Interviewer: The target is Glutaredoxin 2 from Crocodylidpoxvirus: MVKLILVGKSYCAMCRFAHALLNQPAITDKYELLCVNSFSLFSKENCLDLIGADRAYGVLTNLNNDPRYKSGVMLFKEEGDGSVKLVDLTKQLTLAATYGTDSVSIPELVAAIDSA

The starting design is a 70-residue minibinder: MLERYKRFAESVLGEIEDEEIRQIVQNFIEEQIEVLEQASGNEEEARRLYREFAKNLRDLIRFLKKYKNQ

Structure prediction before any mutation:
């Protein structure tokens, strides 16, 4: 089952919104959702053992290279070659933060994840 | 706790020779500091975060040195 890696930060309300959106049957029946904290990503007992060194490094380099996402929550989709790909959820997270998670179209969310 | 963490992080950063690793670690520290600034009004929370963030920083550096040397 393809893994989704939700990377959040301490004191980030967006992380709870993102988790609530993704932790639904439409996503979890198709994808394995892993939730990690960007600060503890490299702690062996928490995150590194869950996703492995290559994906952890891929997450880190994406966070470091994209200033748009440095202060937010980011979703990554695993690729068959051990790499990760950023899933752009800006629209969905903005709607959730502004109008609540019920305002987010589940089919559009699934399509954004599928097409990534 | 914020100023104490800044001094700790600066010392750790100064020990890193690899420029690529140093830049990554610097950005990571900057993100940690933003969170510590939010906690500055709560001394107990700031101490908890200091402890966690110091551990997280050491874990990151250990990982990067090992990963880049493979």
């Amino acid at each position: 089952m393809v893994k989704l890696i939700l990377v959040g930060k301490s004191y980030c309300a967006m992380c709870r919104f993102a988790h609530a959106l993704l932790n639904q049957p439409a996503i979890t029946d198709k994808y394995e959702l892993l939730c990690v904290n960007s600060f503890s990503l490299f702690s062996k007992e928490n995150c590194l053992d869950l996703i492995g060194a290559d994906r952890a490094y891929g997450v880190l380099t994406n966070l470091n290279n994209d200033p748009r996402y440095k202060s937010g929550v980011m979703l990554f989709k695993e690729e068959g070659d051990g790499s990760v790909k950023l899933v752009d959820l800006t629209k969905q997270l903005t709607l959730a933060a502004t109008y609540g998670t019920d305002s987010v179209s589940i089919p559009e969310l699934v399509a954004a994840i599928d097409s990534a | 706790m914020l100023e104490r963490y800044k001094r700790f992080a600066e010392s750790v950063l100064g020990e890193i020779e690899d420029e690529e690793i140093r830049q990554i670690v610097q950005n990571f520290i900057e993100e940690q500091i933003e969170v510590l600034e939010q906690a500055s009004g709560n001394e107990e929370e700031a101490r908890r975060l200091y402890r966690e963030f110091a551990k997280n920083l050491r874990d990151l550096i250990r990982f990067l040195k090992k990963y880049k040397n493979q």

Where do they meet?

Designer: The binder's second and third helices lie against target loops carrying K9 to Y11 and S38 to K44, and a helical surface that includes A53, D54, Y57, L60 and N64. All structures and effects here are predictions, with no binding measurements behind them. Each design is made from and compared with the reference, the best one so far.

Interviewer: What does L49->Y do, in the binder's third helix?

Designer: Predicted affinity falls. Leucine rests against target Y11, whereas tyrosine only grazes it, and hydrogen bonds from binder E45 to target Y11 and binder D59 to target S43 disappear. The larger ring probably fits this spot less well.

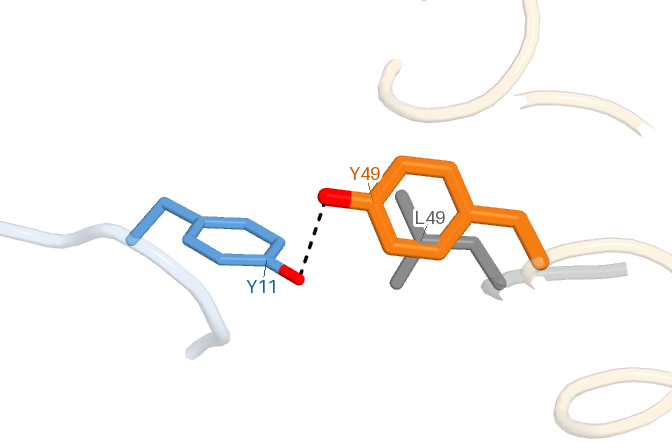
L49->Y beside target Y11, with the old side chain gray, the new one orange and target residues blue. In every panel, a dashed line is a polar contact in that particular model; some don't hold up in repeat predictions, and the text doesn't count them.

Interviewer: And L49->F/N56->S?

Designer: That gives a predicted loss. Phenylalanine makes no lasting contact with the target, and the shorter serine keeps target F39 but lets go of S40. The same hydrogen bonds vanish. Either edit could be responsible, though neither ring at binder position 49 reproduces leucine's packing.

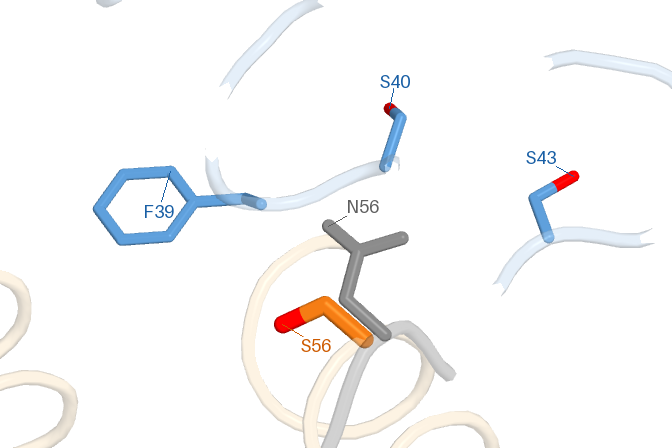
N56->S with target F39, S40 and S43.

Interviewer: How does E45->D/L64->H fare?

Designer: Predicted affinity falls sharply, and the binder can no longer be placed reliably. Binder E45 hydrogen-bonds to target Y11 in the reference, and binder L64 lies against target Y57 and L60. Aspartate may be too short, or histidine too polar for that hydrophobic patch; this design cannot separate the two.

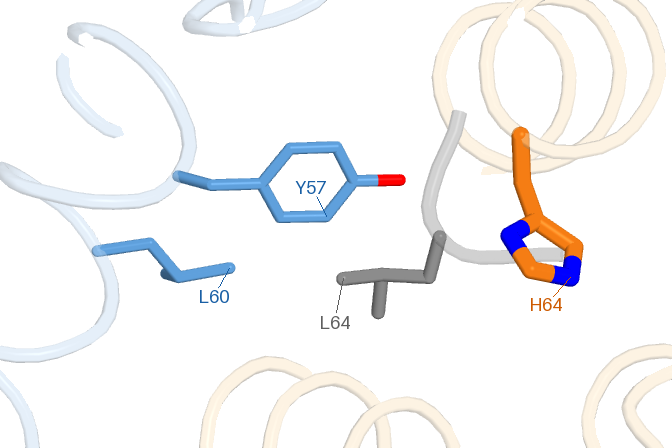
L64->H with target Y57 and L60.

Interviewer: What about Q32->H, in the second helix?

Designer: Predicted affinity is lower. Histidine sits against target F39 just as glutamine does, so the local contact doesn't explain it. Elsewhere, binder F28 reaches target L60 and binder N56 bonds to the backbone of target F39, but binder N27, E45 and D59 lose contacts with target N64, Y11 and F42, respectively.

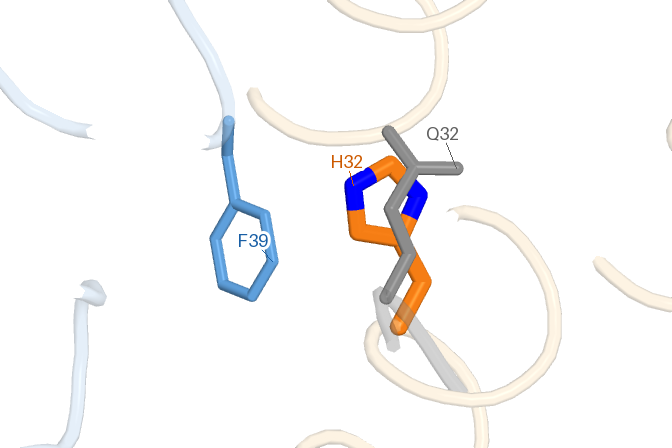
Q32->H beside target F39.

Interviewer: And E19->P, in the same helix?

Designer: Predicted affinity is essentially unchanged. Neither residue has a sustained contact with the target. Proline often disrupts helices, but this position appears to tolerate it.

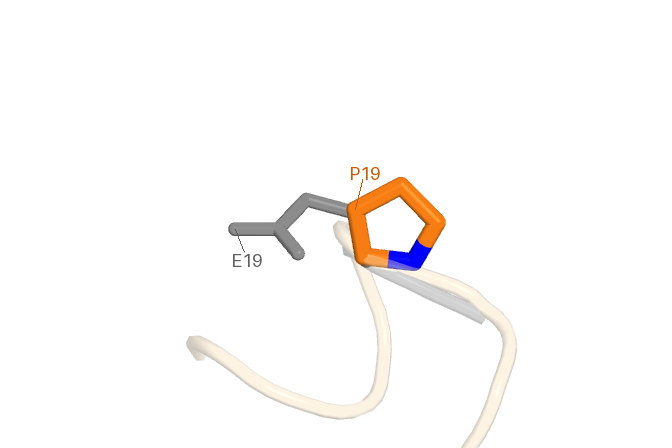
E19->P, with no target residue near enough to be drawn.

Interviewer: What happens with E31->Y/Q38->Y?

Designer: The pair brings a predicted loss. Binder E31 forms a salt bridge with target K9. Tyrosine keeps the packing against target F39 and K70 and adds Y69, but has no charge to offer the lysine. At binder position 38, old and new residues both touch target Y11. The missing salt bridge is a plausible cause, though neither edit is seen alone.

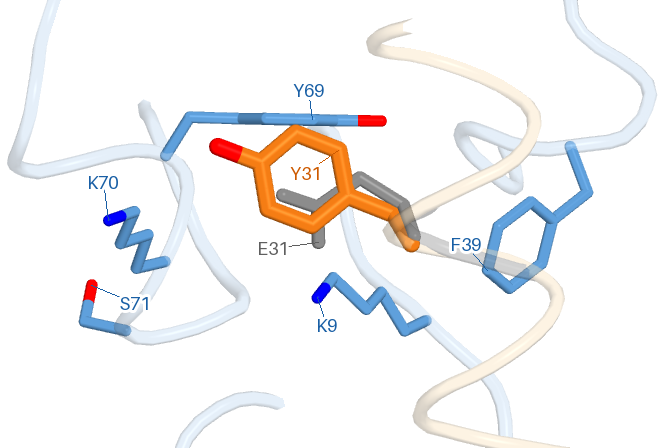
E31->Y with target K9, F39, Y69 and K70.

Interviewer: How about E20->L/F53->S?

Designer: Predicted affinity rises, and this becomes the reference. Binder L20 only brushes target Y57 and N64, while binder S53 still touches target F39, as the phenylalanine did. The surroundings shift: binder I24 gains target N64, binder F28 gains target L41, and binder E31 hydrogen-bonds to target S38, while some packing on target Y11, F39 and N64 is lost. Removing a bulky ring may let the target loop settle differently, but the credit belongs to the pair for now.

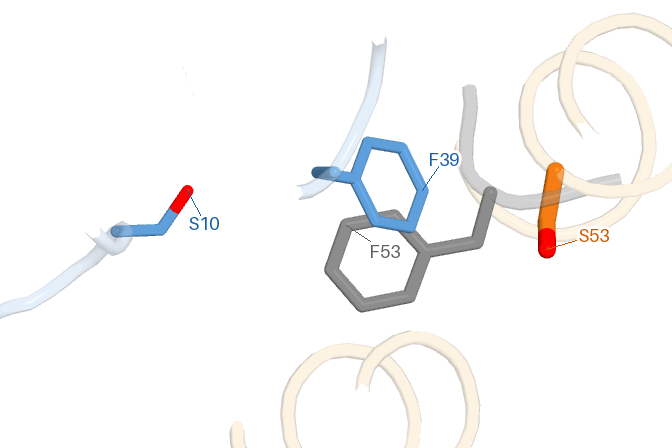
F53->S with target S10 and F39.

Interviewer: What does L60->R do to that reference?

Designer: It causes a large predicted loss, with no dependable binding pose. Binder L60 sits against target F42 and the target's own L60. Arginine would put a long, charged side chain among those hydrophobic groups, where shedding its water is probably costly.

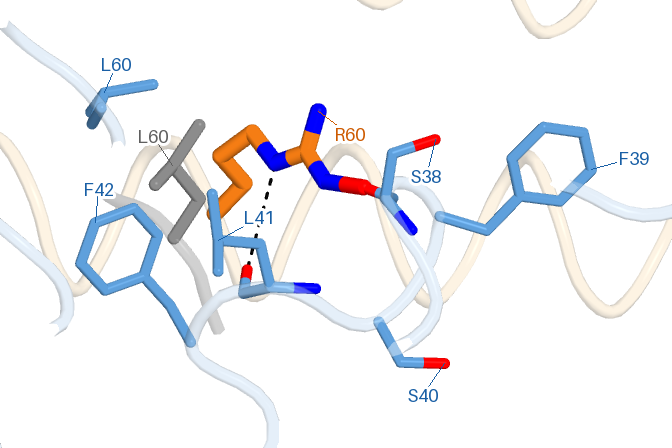
Binder L60->R with target residues S38 to F42 and L60.

Interviewer: And Q32->H on this background?

Designer: Here predicted affinity is higher, so the edit joins E20->L/F53->S in the reference. Histidine still lies against target F39, but hydrogen-bonds to the backbone of target S38, where glutamine bonds to that of F39. Binder F28 trades target F39 for S38 and L60, and binder E31 gains a hydrogen bond to target Y69. The same edit is a predicted loss in the starting design, so its value seems to depend on how the neighbors seat this loop.

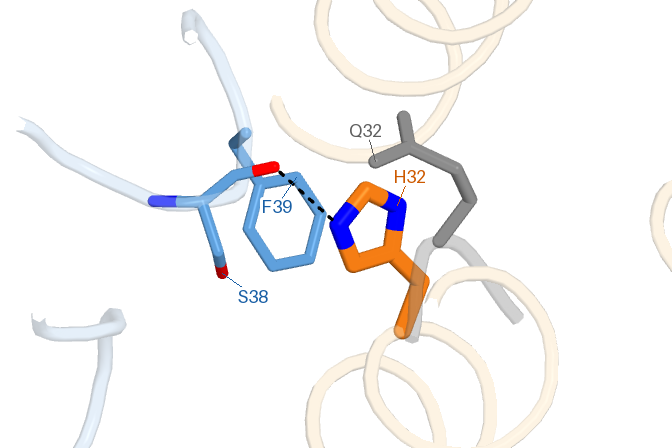
Q32->H with target S38 and F39.

Interviewer: What about S53->I?

Designer: Predicted affinity falls a long way. Serine touches target F39, yet the larger isoleucine holds no steady contact, and binder F28 comes away from target S38, L41 and L60. New contacts with target N64 and L48 don't make up for it. I infer that a branched side chain here disturbs the fit of the loop.

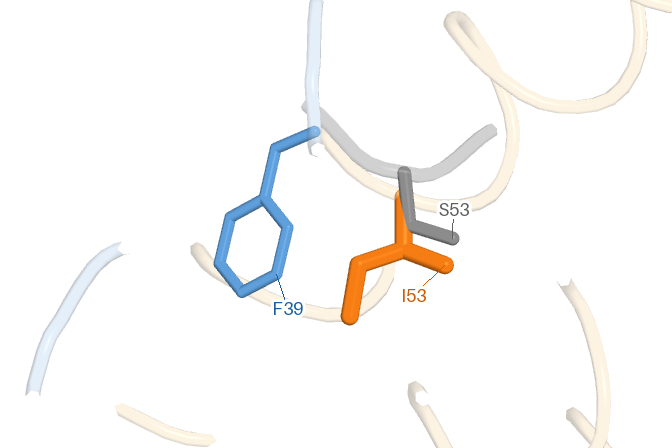
S53->I beside target F39.

Interviewer: How does Q23->H/F28->Y come out?

Designer: As a large predicted loss, despite new hydrogen bonds. Binder H23 bonds to target N64, which glutamine hardly reaches, and binder Y28 bonds to the backbone of target S38. But position 28 loses target L60, binder L60 loses target L41, and binder E31 loses its bond to target Y69. The added hydroxyl may unsettle the hydrophobic packing, although the histidine could share the blame.

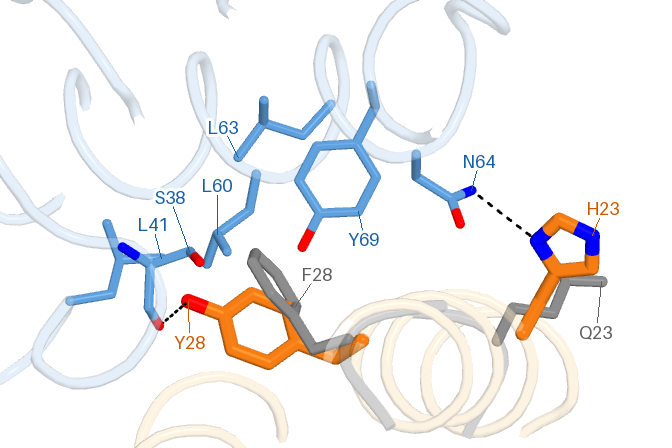
Q23->H/F28->Y with target S38, L41, L60, L63, N64 and Y69.

Interviewer: And A39->V/L60->R?

Designer: Predicted affinity is far lower, and no trustworthy pose emerges. In the reference, binder A39 touches target Y11, and binder L60 nestles among target L41, F42 and L60. Arginine alone gives a large predicted loss in the earlier design, so it probably suffices here, leaving valine's effect unknown.

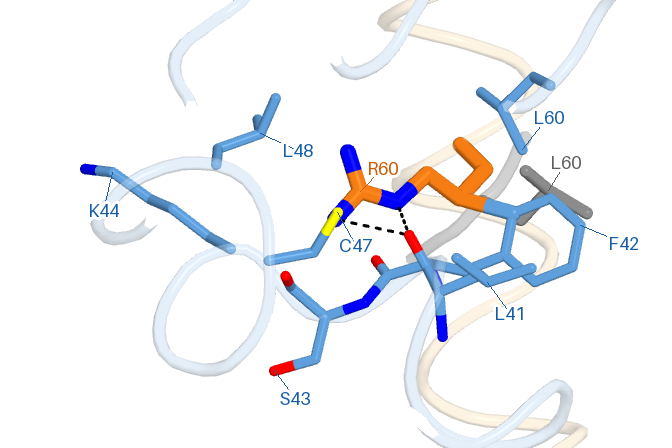
Binder L60->R with target residues including L41, F42, L48 and L60.

Interviewer: What follows from F63->D?

Designer: A steep fall in predicted affinity, with the binder's placement left uncertain. Binder F63 spans a hydrophobic patch of target F42, A53, A56, Y57 and L60. Aspartate is too small to cover it and would bring a charge to a surface that seems to offer no partner.

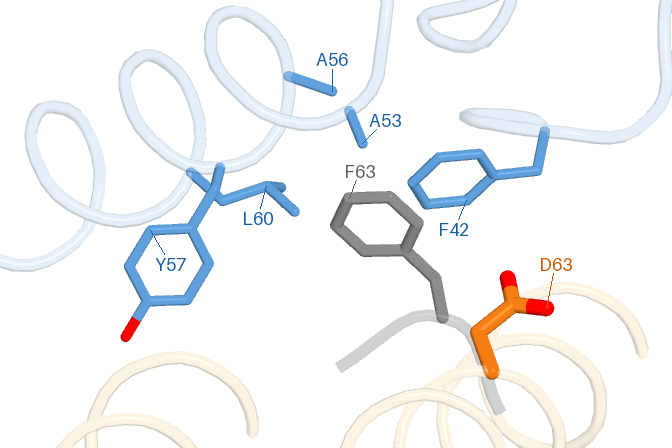
F63->D laid onto the earlier design's pose, with target F42, A53, A56, Y57 and L60.

Interviewer: What about going back with L20->E?

Designer: Predicted affinity holds level, and the reference keeps leucine. Glutamate hydrogen-bonds to target Y57, which leucine merely skims, but a bond at the exposed rim may be worth little against water. This suggests that F53->S supplies most of the earlier pair's predicted gain.

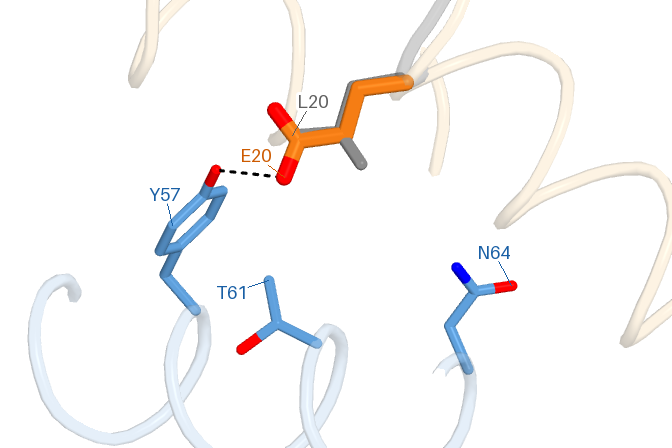
L20->E with target Y57, T61 and N64.

Interviewer: And L20->E/D59->L?

Designer: There is little change in predicted affinity. Binder E20 again bonds to target Y57. Binder L59 leans on target F42, where aspartate has only glancing contact with F42 and S43, and binder N56 gains a bond to the backbone of target F42. These additions bring no evident benefit, and neither edit is kept.

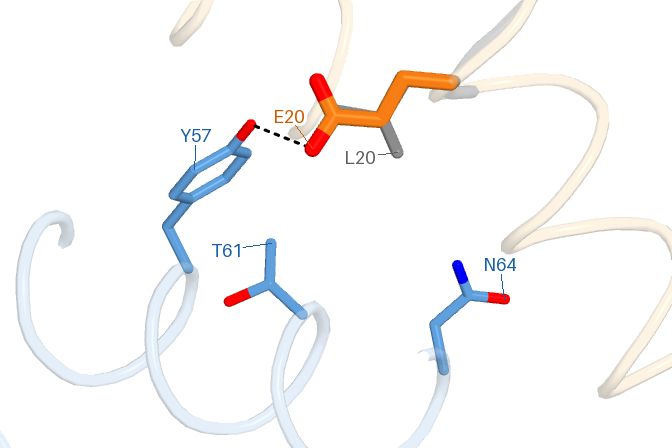
L20->E with target Y57, T61 and N64.

Interviewer: What does N56->D do?

Designer: Predicted affinity stays about the same, so asparagine remains. Aspartate has a similar shape and preserves the packing on target F39, S40 and L41, along with the hydrogen bond to the L41 backbone. It loses the bond to the backbone of target S38, perhaps offset by binder H32 now packing against S38.

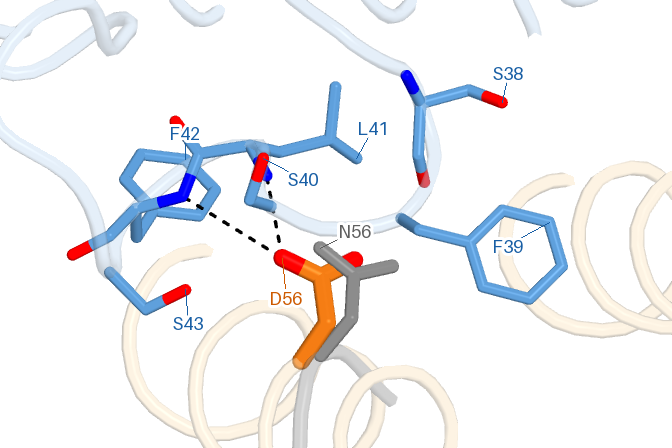
N56->D with target residues S38 to S43.

Interviewer: Which design is best overall?

Designer: The one carrying E20->L/Q32->H/F53->S. Its predicted affinity is far higher than the starting design's, and its interface is modelled with confidence. Its sequence is: MLERYKRFAESVLGEIEDELIRQIVQNFIEEHIEVLEQASGNEEEARRLYRESAKNLRDLIRFLKKYKNQ

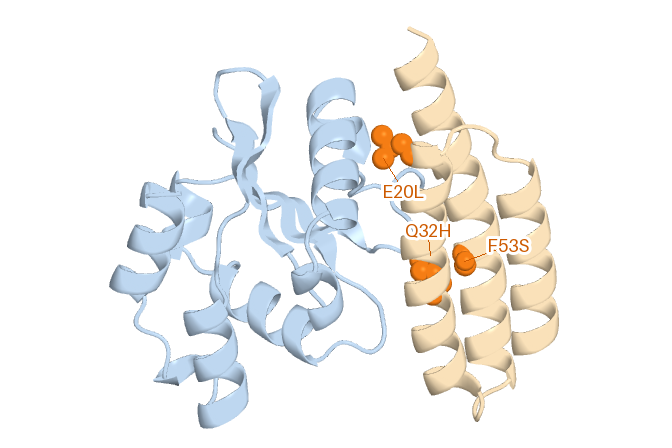
The whole final complex, with the target pale blue, the binder pale orange and side chains that differ from the start as orange spheres.

Interviewer: So what does this target want from a binder?

Designer: The predictions favor hydrophobic side chains over target L41, F42, Y57 and L60, supplied by binder F28, L60, F63 and L64. Charge at binder position 60 or 63 is the clearest thing to avoid. Polar groups at 28 and 64 are suspect too, though they appear only in paired edits.

Around the target's S38 to L41 loop, the predictions favor a small serine at binder position 53 and, in that setting, histidine at 32. Asparagine or aspartate at 56 can hydrogen-bond to the loop's backbone. Binder E31 is worth keeping for its bonds to target S38 and Y69, and position 49 does better with leucine than tyrosine. At the edges, binder N27 and Y67 bond to target N64 and D54, and binder E52 pairs with target K44, though none of these is varied. Binder positions 19, 20 and 59 tolerate the edits tried, and extra contacts at 20 and 59 bring no predicted gain.